The site on this Marinomonas target, the ferredoxin subunit of a nitrite reductase or ring-hydroxylating dioxygenase, posed a problem of mixed chemistry. It was built mostly from loops in which acidic and hydroxyl-bearing side chains lay beside hydrophobic ones. A binder covering such a surface has to bury the nonpolar groups without leaving the polar ones short of partners.

Target sequence: MLQLTRDEVEKIQTLSNEQNLTLTLNGTHILALKFNGQYHIYENHCPHLNKRLANDSIHCFDETFTLIECQFHSAQFHPTSGACVSGPCLGQSLKRYQLTEQEGQFYLLAT

Starting minibinder, 82 residues: MSPEHIRNVEFMERVKRLVRSVGRNVPAEIFIELVENLLRSFQERNQDLFEMFVAFLRELMEELPEHAPDIQRLIEIFLASQ

Structure prediction before any mutation:
Amino acid sequence: MLQLTRDEVEKIQTLSNEQNLTLTLNGTHILALKFNGQYHIYENHCPHLNKRLANDSIHCFDETFTLIECQFHSAQFHPTSGACVSGPCLGQSLKRYQLTEQEGQFYLLAT
Amino acid sequence: MSPEHIRNVEFMERVKRLVRSVGRNVPAEIFIELVENLLRSFQERNQDLFEMFVAFLRELMEELPEHAPDIQRLIEIFLASQ
């Protein structure tokens, strides 16, 4: 169970379109992004290699700003489903999370 | 031809390759969502790219007839919003 602070929740919820951020929650690396007015949260882990998809130095999007692009490979993922659409990860998907509030606490649930 | 337009043509060639590959290898729902996202992005950011992409989609309807009805619907929606 991945718990967030209120500040971390606010950072995610105040992203602008085509912005992303990374978090580490209890050793789990997280990529949050906003696309087409909605935020989406994935594990920051490329299914092909045991590597991070992105960091905060550059945006996680491809040159069209319509796909998530792995920083180390040409793997590309659909931003709203996490499905791989190009490159060596075809047929695989990013691990997806949903932000949840229970009893005044915030955490991420794997979906 | 302006340097900006030359860069747009080269960029569009990369977009075309991606879209063709996705249309052949990825389920239709995901493919059509990518096309819609590209139409929206280009229309908001760069009218030259938008016009080139619409022209490409008309060509793509003949290359991928299984997607032609959905592609045509998207073209009509985005042109009507201009």

Binding was never measured, and all structures and outcomes described here came from a model that predicts structure.

The starting binder faced the target with two helices. Helix 1 ran past target E63, T64, L67 and V85, while helix 2 stretched from target H78 across T66 and T64 to E18. Each variant was made from the running best, initially this design, and compared with it.

## Variant 1: R14A/L18M/R40A

Predicted affinity fell sharply with R14A/L18M/R40A. Binder R14 had formed a salt bridge with target E63, while binder L18 and R40 had rested against target L67 and N36, respectively. The model could not place the variant reliably. Losing the salt bridge was a plausible cause, but the three effects could not be separated.

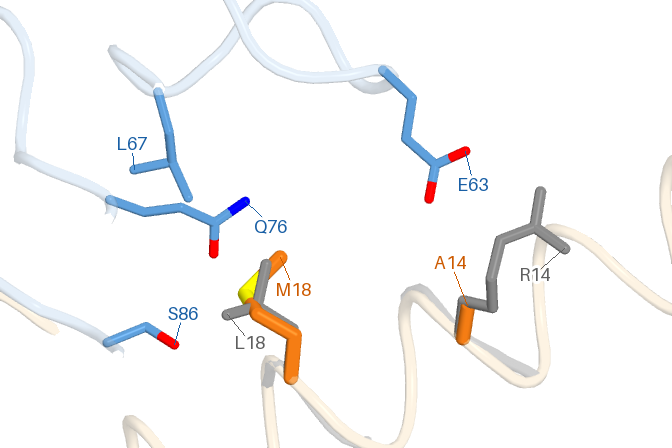
L18M and R14A, laid onto the earlier pose near target E63, L67, Q76 and S86, with old side chains gray, new ones orange and target residues blue. Each close-up shows one of several predicted models, with close polar atoms joined by dashes; the text goes by what most predictions agree on, which may be fewer bonds.

## Variant 2: L38Q/V54I

L38Q/V54I was predicted to be very damaging. Binder L38, on helix 2, had lain against target T64 and T66, whereas V54 on helix 3 had no consistent contact. No dependable pose emerged. Glutamine may have suited the threonine methyl groups poorly, although an effect of V54I on the fold remained possible.

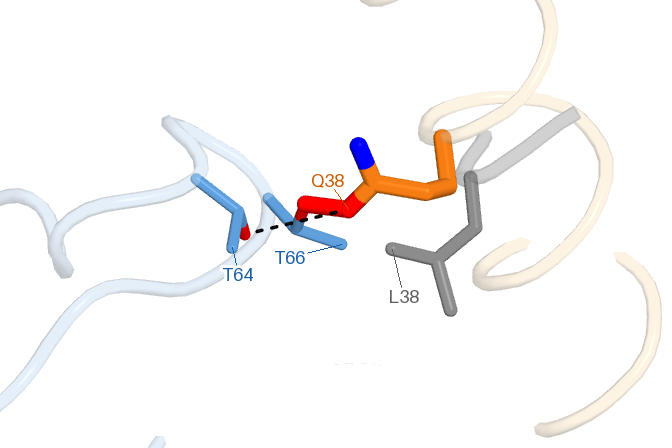
L38Q beside target T64 and T66.

## Variant 3: F11A

F11A made the design far less likely to bind, by the model. The ring on helix 1 had covered target E63 and T64, and without it the binder's placement became uncertain. Alanine probably left too little surface there, at least in this background.

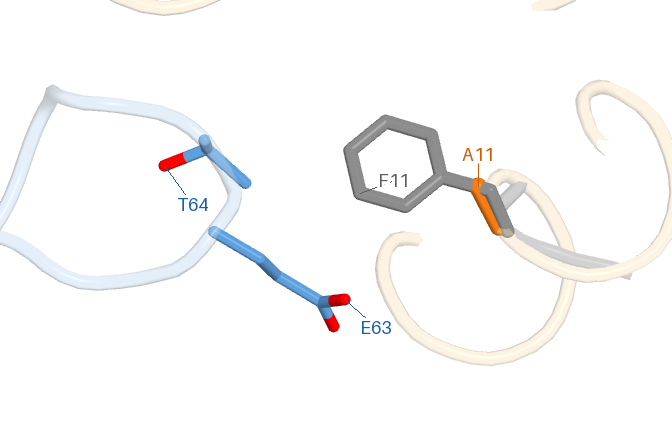
F11A, laid onto the earlier pose beside target E63 and T64.

## Variant 4: V22I

With V22I, predicted affinity rose greatly, and this variant became the running best. Both side chains touched target V85 from helix 1, so isoleucine's extra carbon probably improved an existing hydrophobic fit. The gain came even though binder L18 lost contact with target L67.

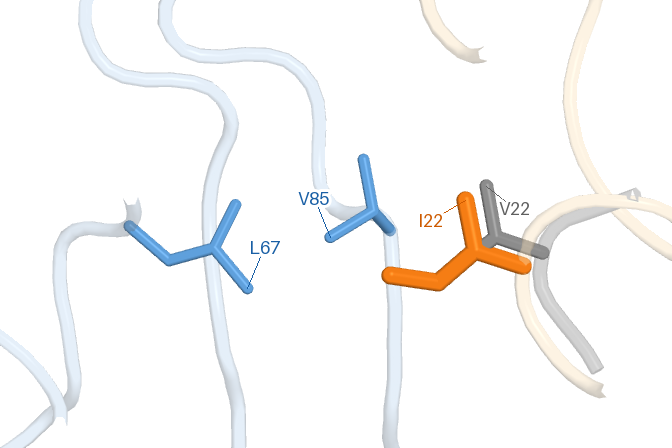
V22I with target L67 and V85.

## Variant 5: E4R/V9I

E4R/V9I was predicted to be helpful, and both substitutions were carried forward. Neither helix 1 position made a consistent target contact before or after, so the contacts did not explain the gain.

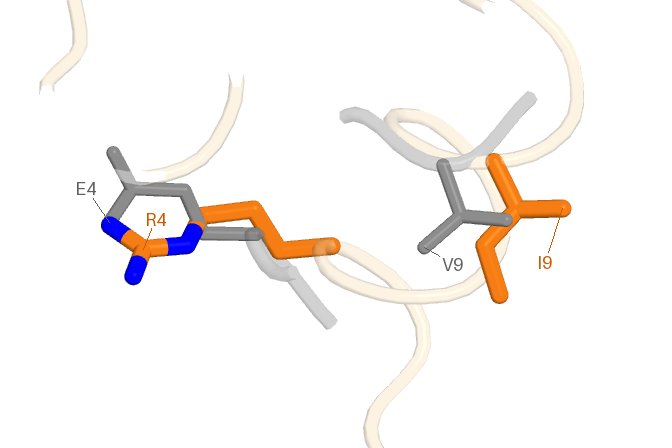
E4R and V9I, with no target residue near enough to draw.

## Variant 6: L38K

L38K decreased predicted affinity. Where leucine had leaned on target T64 and T66, lysine formed a salt bridge with target E18 and a hydrogen bond to the target T64 backbone. The binder shifted, gaining some helix 1 contacts but losing others, including that between its I22 and target V85. Its N37 also lost a hydrogen bond to target N36. The rearrangement apparently cost more than the new bonds supplied.

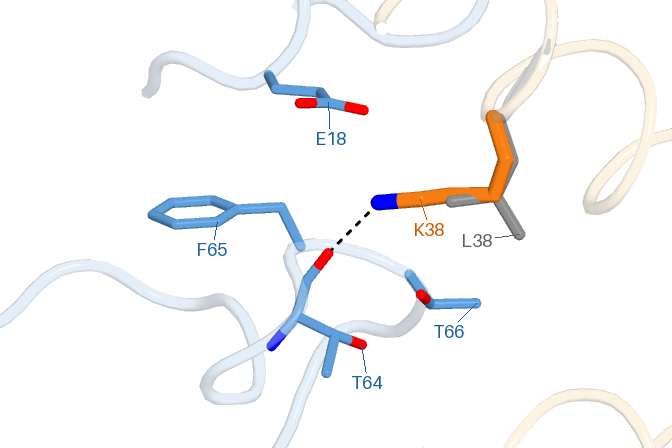
L38K near target E18, T64, F65 and T66, with the old binder laid onto the new pose.

## Variant 7: L34I/L38F

Predicted affinity hardly moved with L34I/L38F, and the pair was not kept. On helix 2, I34 retained leucine's contact with target L67 and added target H78 and V85, while F38 stayed against target T64 and T66. However, binder N37 lost touch with target T66, and binder E44 approached the like-charged target E18. Gains and losses may have cancelled.

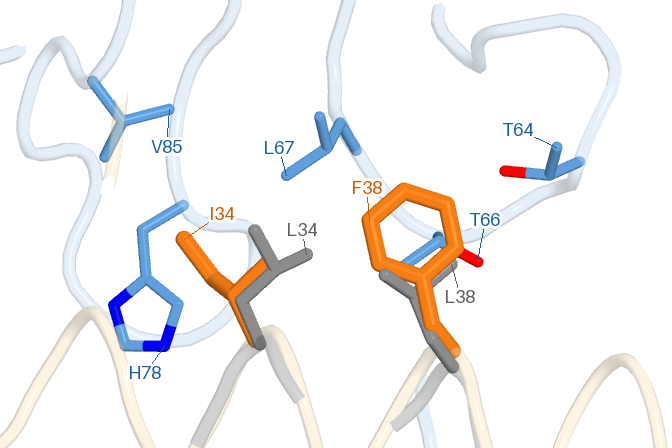
L34I and L38F with target T64, T66, L67, H78 and V85.

## Variant 8: L18F/L34V

L18F/L34V was predicted to be severely harmful. Binder L18 had been touching target Q76, and binder L34 target L67, but the variant had no reliable pose. Crowding by the larger ring or a gap left by the shorter valine could have been responsible.

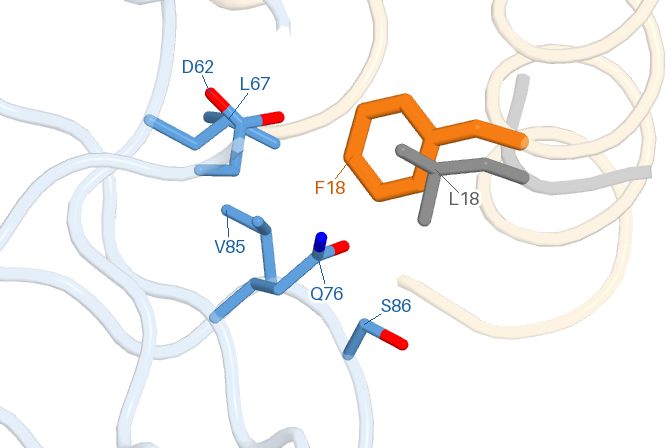
L18F among target D62, L67, Q76, V85 and S86.

## Variant 9: E33P

E33P caused a steep fall in predicted affinity. Binder E33 had hydrogen-bonded to target H78, and with proline the model found no convincing complex. Proline cannot make that side-chain bond and also lacks a backbone amide hydrogen, so it may have disturbed helix 2 as well.

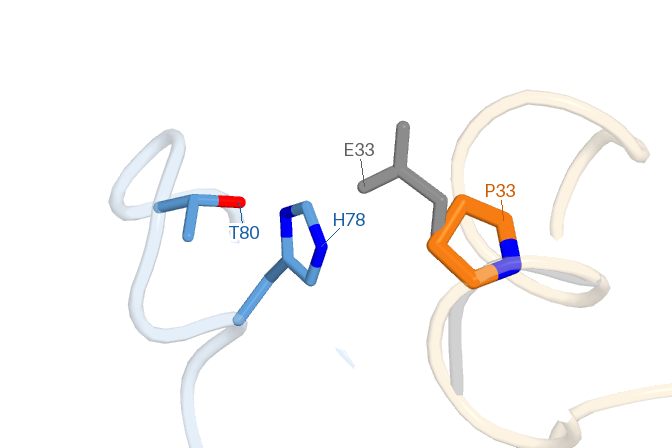
E33P, laid onto the earlier pose near target H78 and T80.

## Variant 10: L34I

L34I alone was predicted to be advantageous and entered the running best. Leucine had contacted only target L67, whereas isoleucine reached target L67, H78 and V85. Branching nearer the backbone seemed to fit this patch better at the same size. Variant 7 differed only by L38F, suggesting that phenylalanine had masked the benefit.

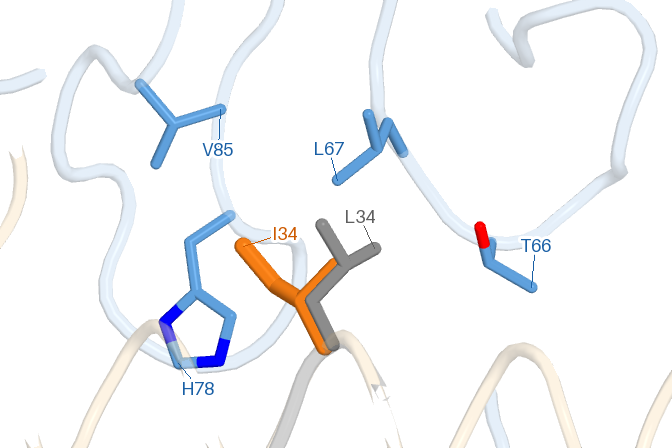
L34I with target T66, L67, H78 and V85.

## Variant 11: R4E/F11V/L38K

R4E/F11V/L38K was predicted to be tolerated, with no clear gain, so the running best stood. Binder position 4 still had no steady contact, and V11 only grazed target E63. This time K38 formed a salt bridge with target D62 and hydrogen bonds with target T64 and T66. Binder F42 met target T64, perhaps standing in for the lost ring, while binder I34 lost target H78. Lysine's partners thus appeared to depend on the surrounding sequence.

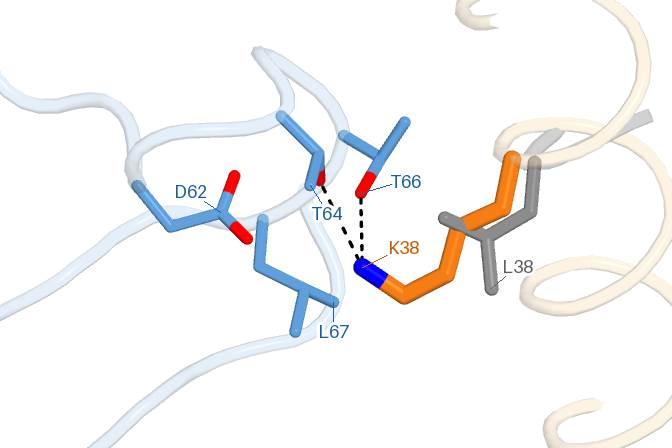
L38K with target D62, T64, T66 and L67.

## Variant 12: L38T/R45V

The model judged L38T/R45V much less likely to bind. These helix 2 substitutions shortened the side chain facing target T64 and T66 and removed the arginine that had paired with target E18. Either loss might explain why no trustworthy pose remained.

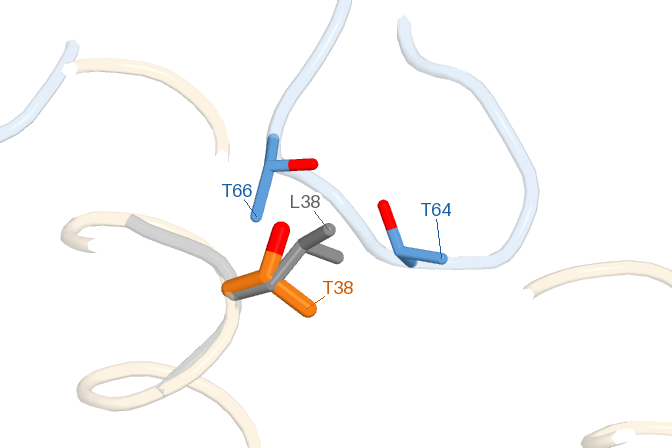
L38T, laid onto the earlier pose beside target T64 and T66.

## Variant 13: F11V/L38M

F11V/L38M left predicted affinity about level and was not retained. Flexible, nonpolar methionine preserved leucine's contacts with target T64 and T66. Binder V11 merely brushed target E63, and binder F42 again settled against target T64, possibly compensating for the smaller side chain.

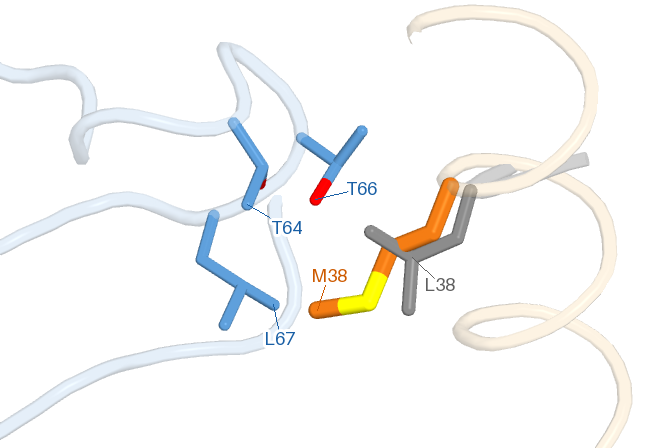
L38M with target T64, T66 and L67.

## Variant 14: I6R

I6R was predicted to be harmless but offered no advantage, leaving the running best unchanged. Neither side chain engaged the target consistently from this helix 1 position, which probably explained why the added charge mattered little.

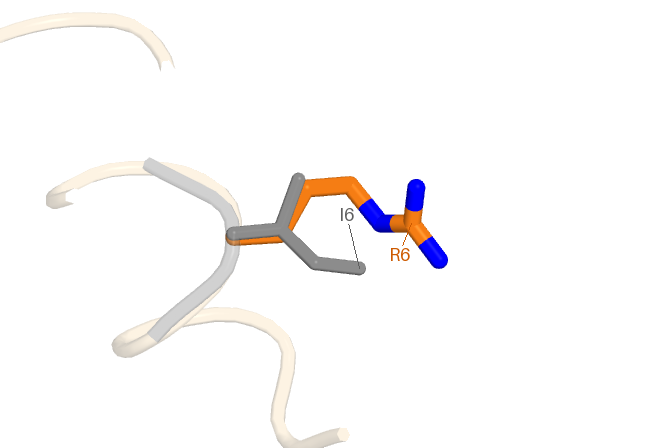
I6R, with no target residue close enough to show.

## Variant 15: I22L/L38I

Predicted affinity decreased greatly with I22L/L38I. Binder L22 still touched target V85, and binder L18 regained target L67. However, I38 kept only target T66, and binder F11 also lost target T64. Both substitutions changed branching without changing size, so a poorer fit around target T64 was a plausible cause, though neither could be blamed alone.

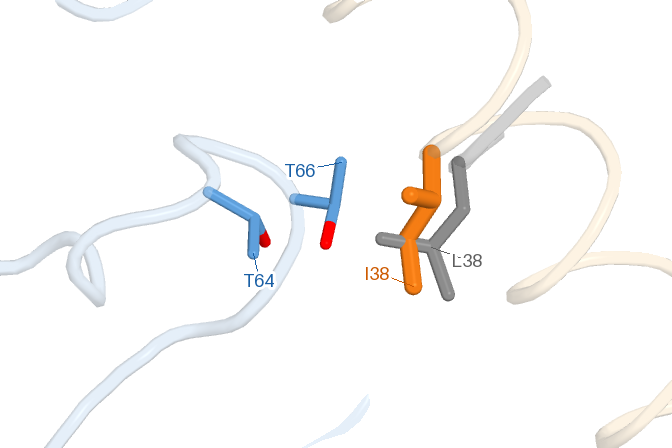
L38I beside target T64 and T66.

## Variant 16: V15N/I22M

V15N/I22M was predicted to be damaging. On helix 1, position 15 still skimmed target T64 and position 22 still met target V85, so the contacts offered no clear explanation. Asparagine's low helix propensity or methionine's greater flexibility may have contributed.

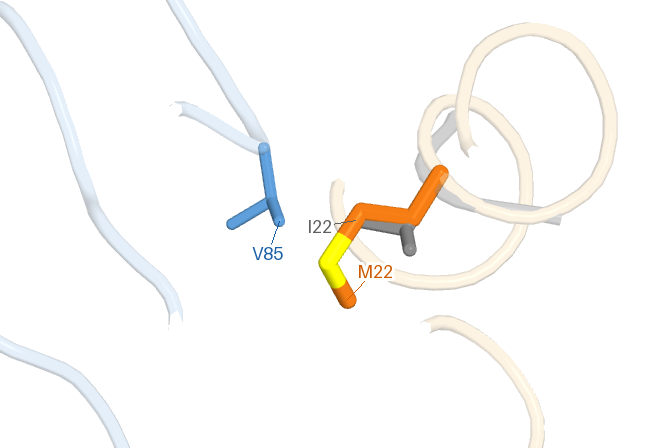
I22M beside target V85.

## Variant 17: F11V/E33D/L38K

F11V/E33D/L38K increased predicted affinity, and all three substitutions were kept. Binder D33 held the hydrogen bond to target H78 but gave up one to target T80. Binder K38 paired with target D62 and hydrogen-bonded to target T64 and T66. Binder V11 scarcely reached target E63, binder F42 covered target T64, and binder E44 drew near target E18.

Variant 11 had shared V11 and K38 without a gain. The difference therefore lay in D33, the retention of R4, or both, and the contacts did not settle which.

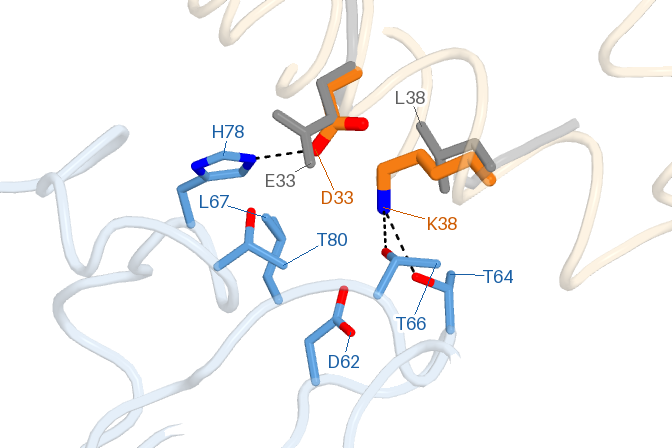
L38K and E33D with target D62, T64, T66, L67, H78 and T80.

## What the predictions favored

Variant 17 was the overall best, carrying E4R/V9I/F11V/V22I/E33D/L34I/L38K. Its predicted affinity was far above that of the start, and its interface was modelled with confidence.

Final sequence: MSPRHIRNIEVMERVKRLVRSIGRNVPAEIFIDIVENKLRSFQERNQDLFEMFVAFLRELMEELPEHAPDIQRLIEIFLASQ

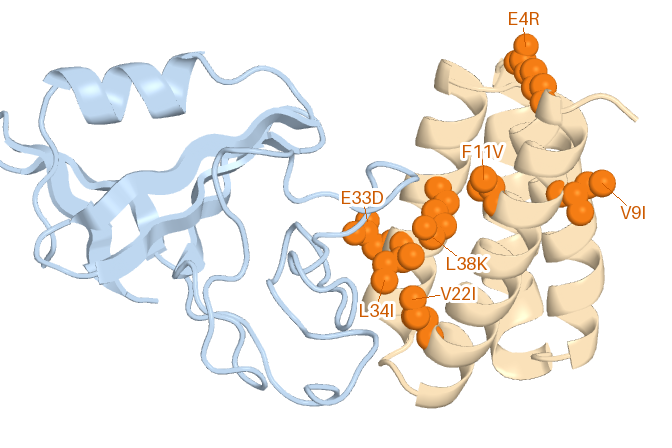
The final complex, with the target pale blue, the binder pale orange and side chains that differ from the start as orange spheres.

The predictions favored isoleucine at binder positions 22 and 34, over the patch formed by target L67, H78 and V85, and each helped as a single substitution. Around them, the best design kept an acidic residue at 33 for target H78, and arginines at 14 and 45 for target E63 and E18, although neither arginine was tested alone.

Near target T64 and T66, binder position 38 accommodated leucine or methionine. Lysine suited it when it reached target D62, in designs that also carried V11 and I34. Aromatic cover for target T64, from binder F11 or F42, appeared useful throughout.

The predictions argued against proline at 33 and against alanine alone at 11. With less certainty, because other substitutions accompanied them, they also disfavored glutamine, threonine or isoleucine at 38, leucine or methionine at 22, and removal of either salt-bridging arginine.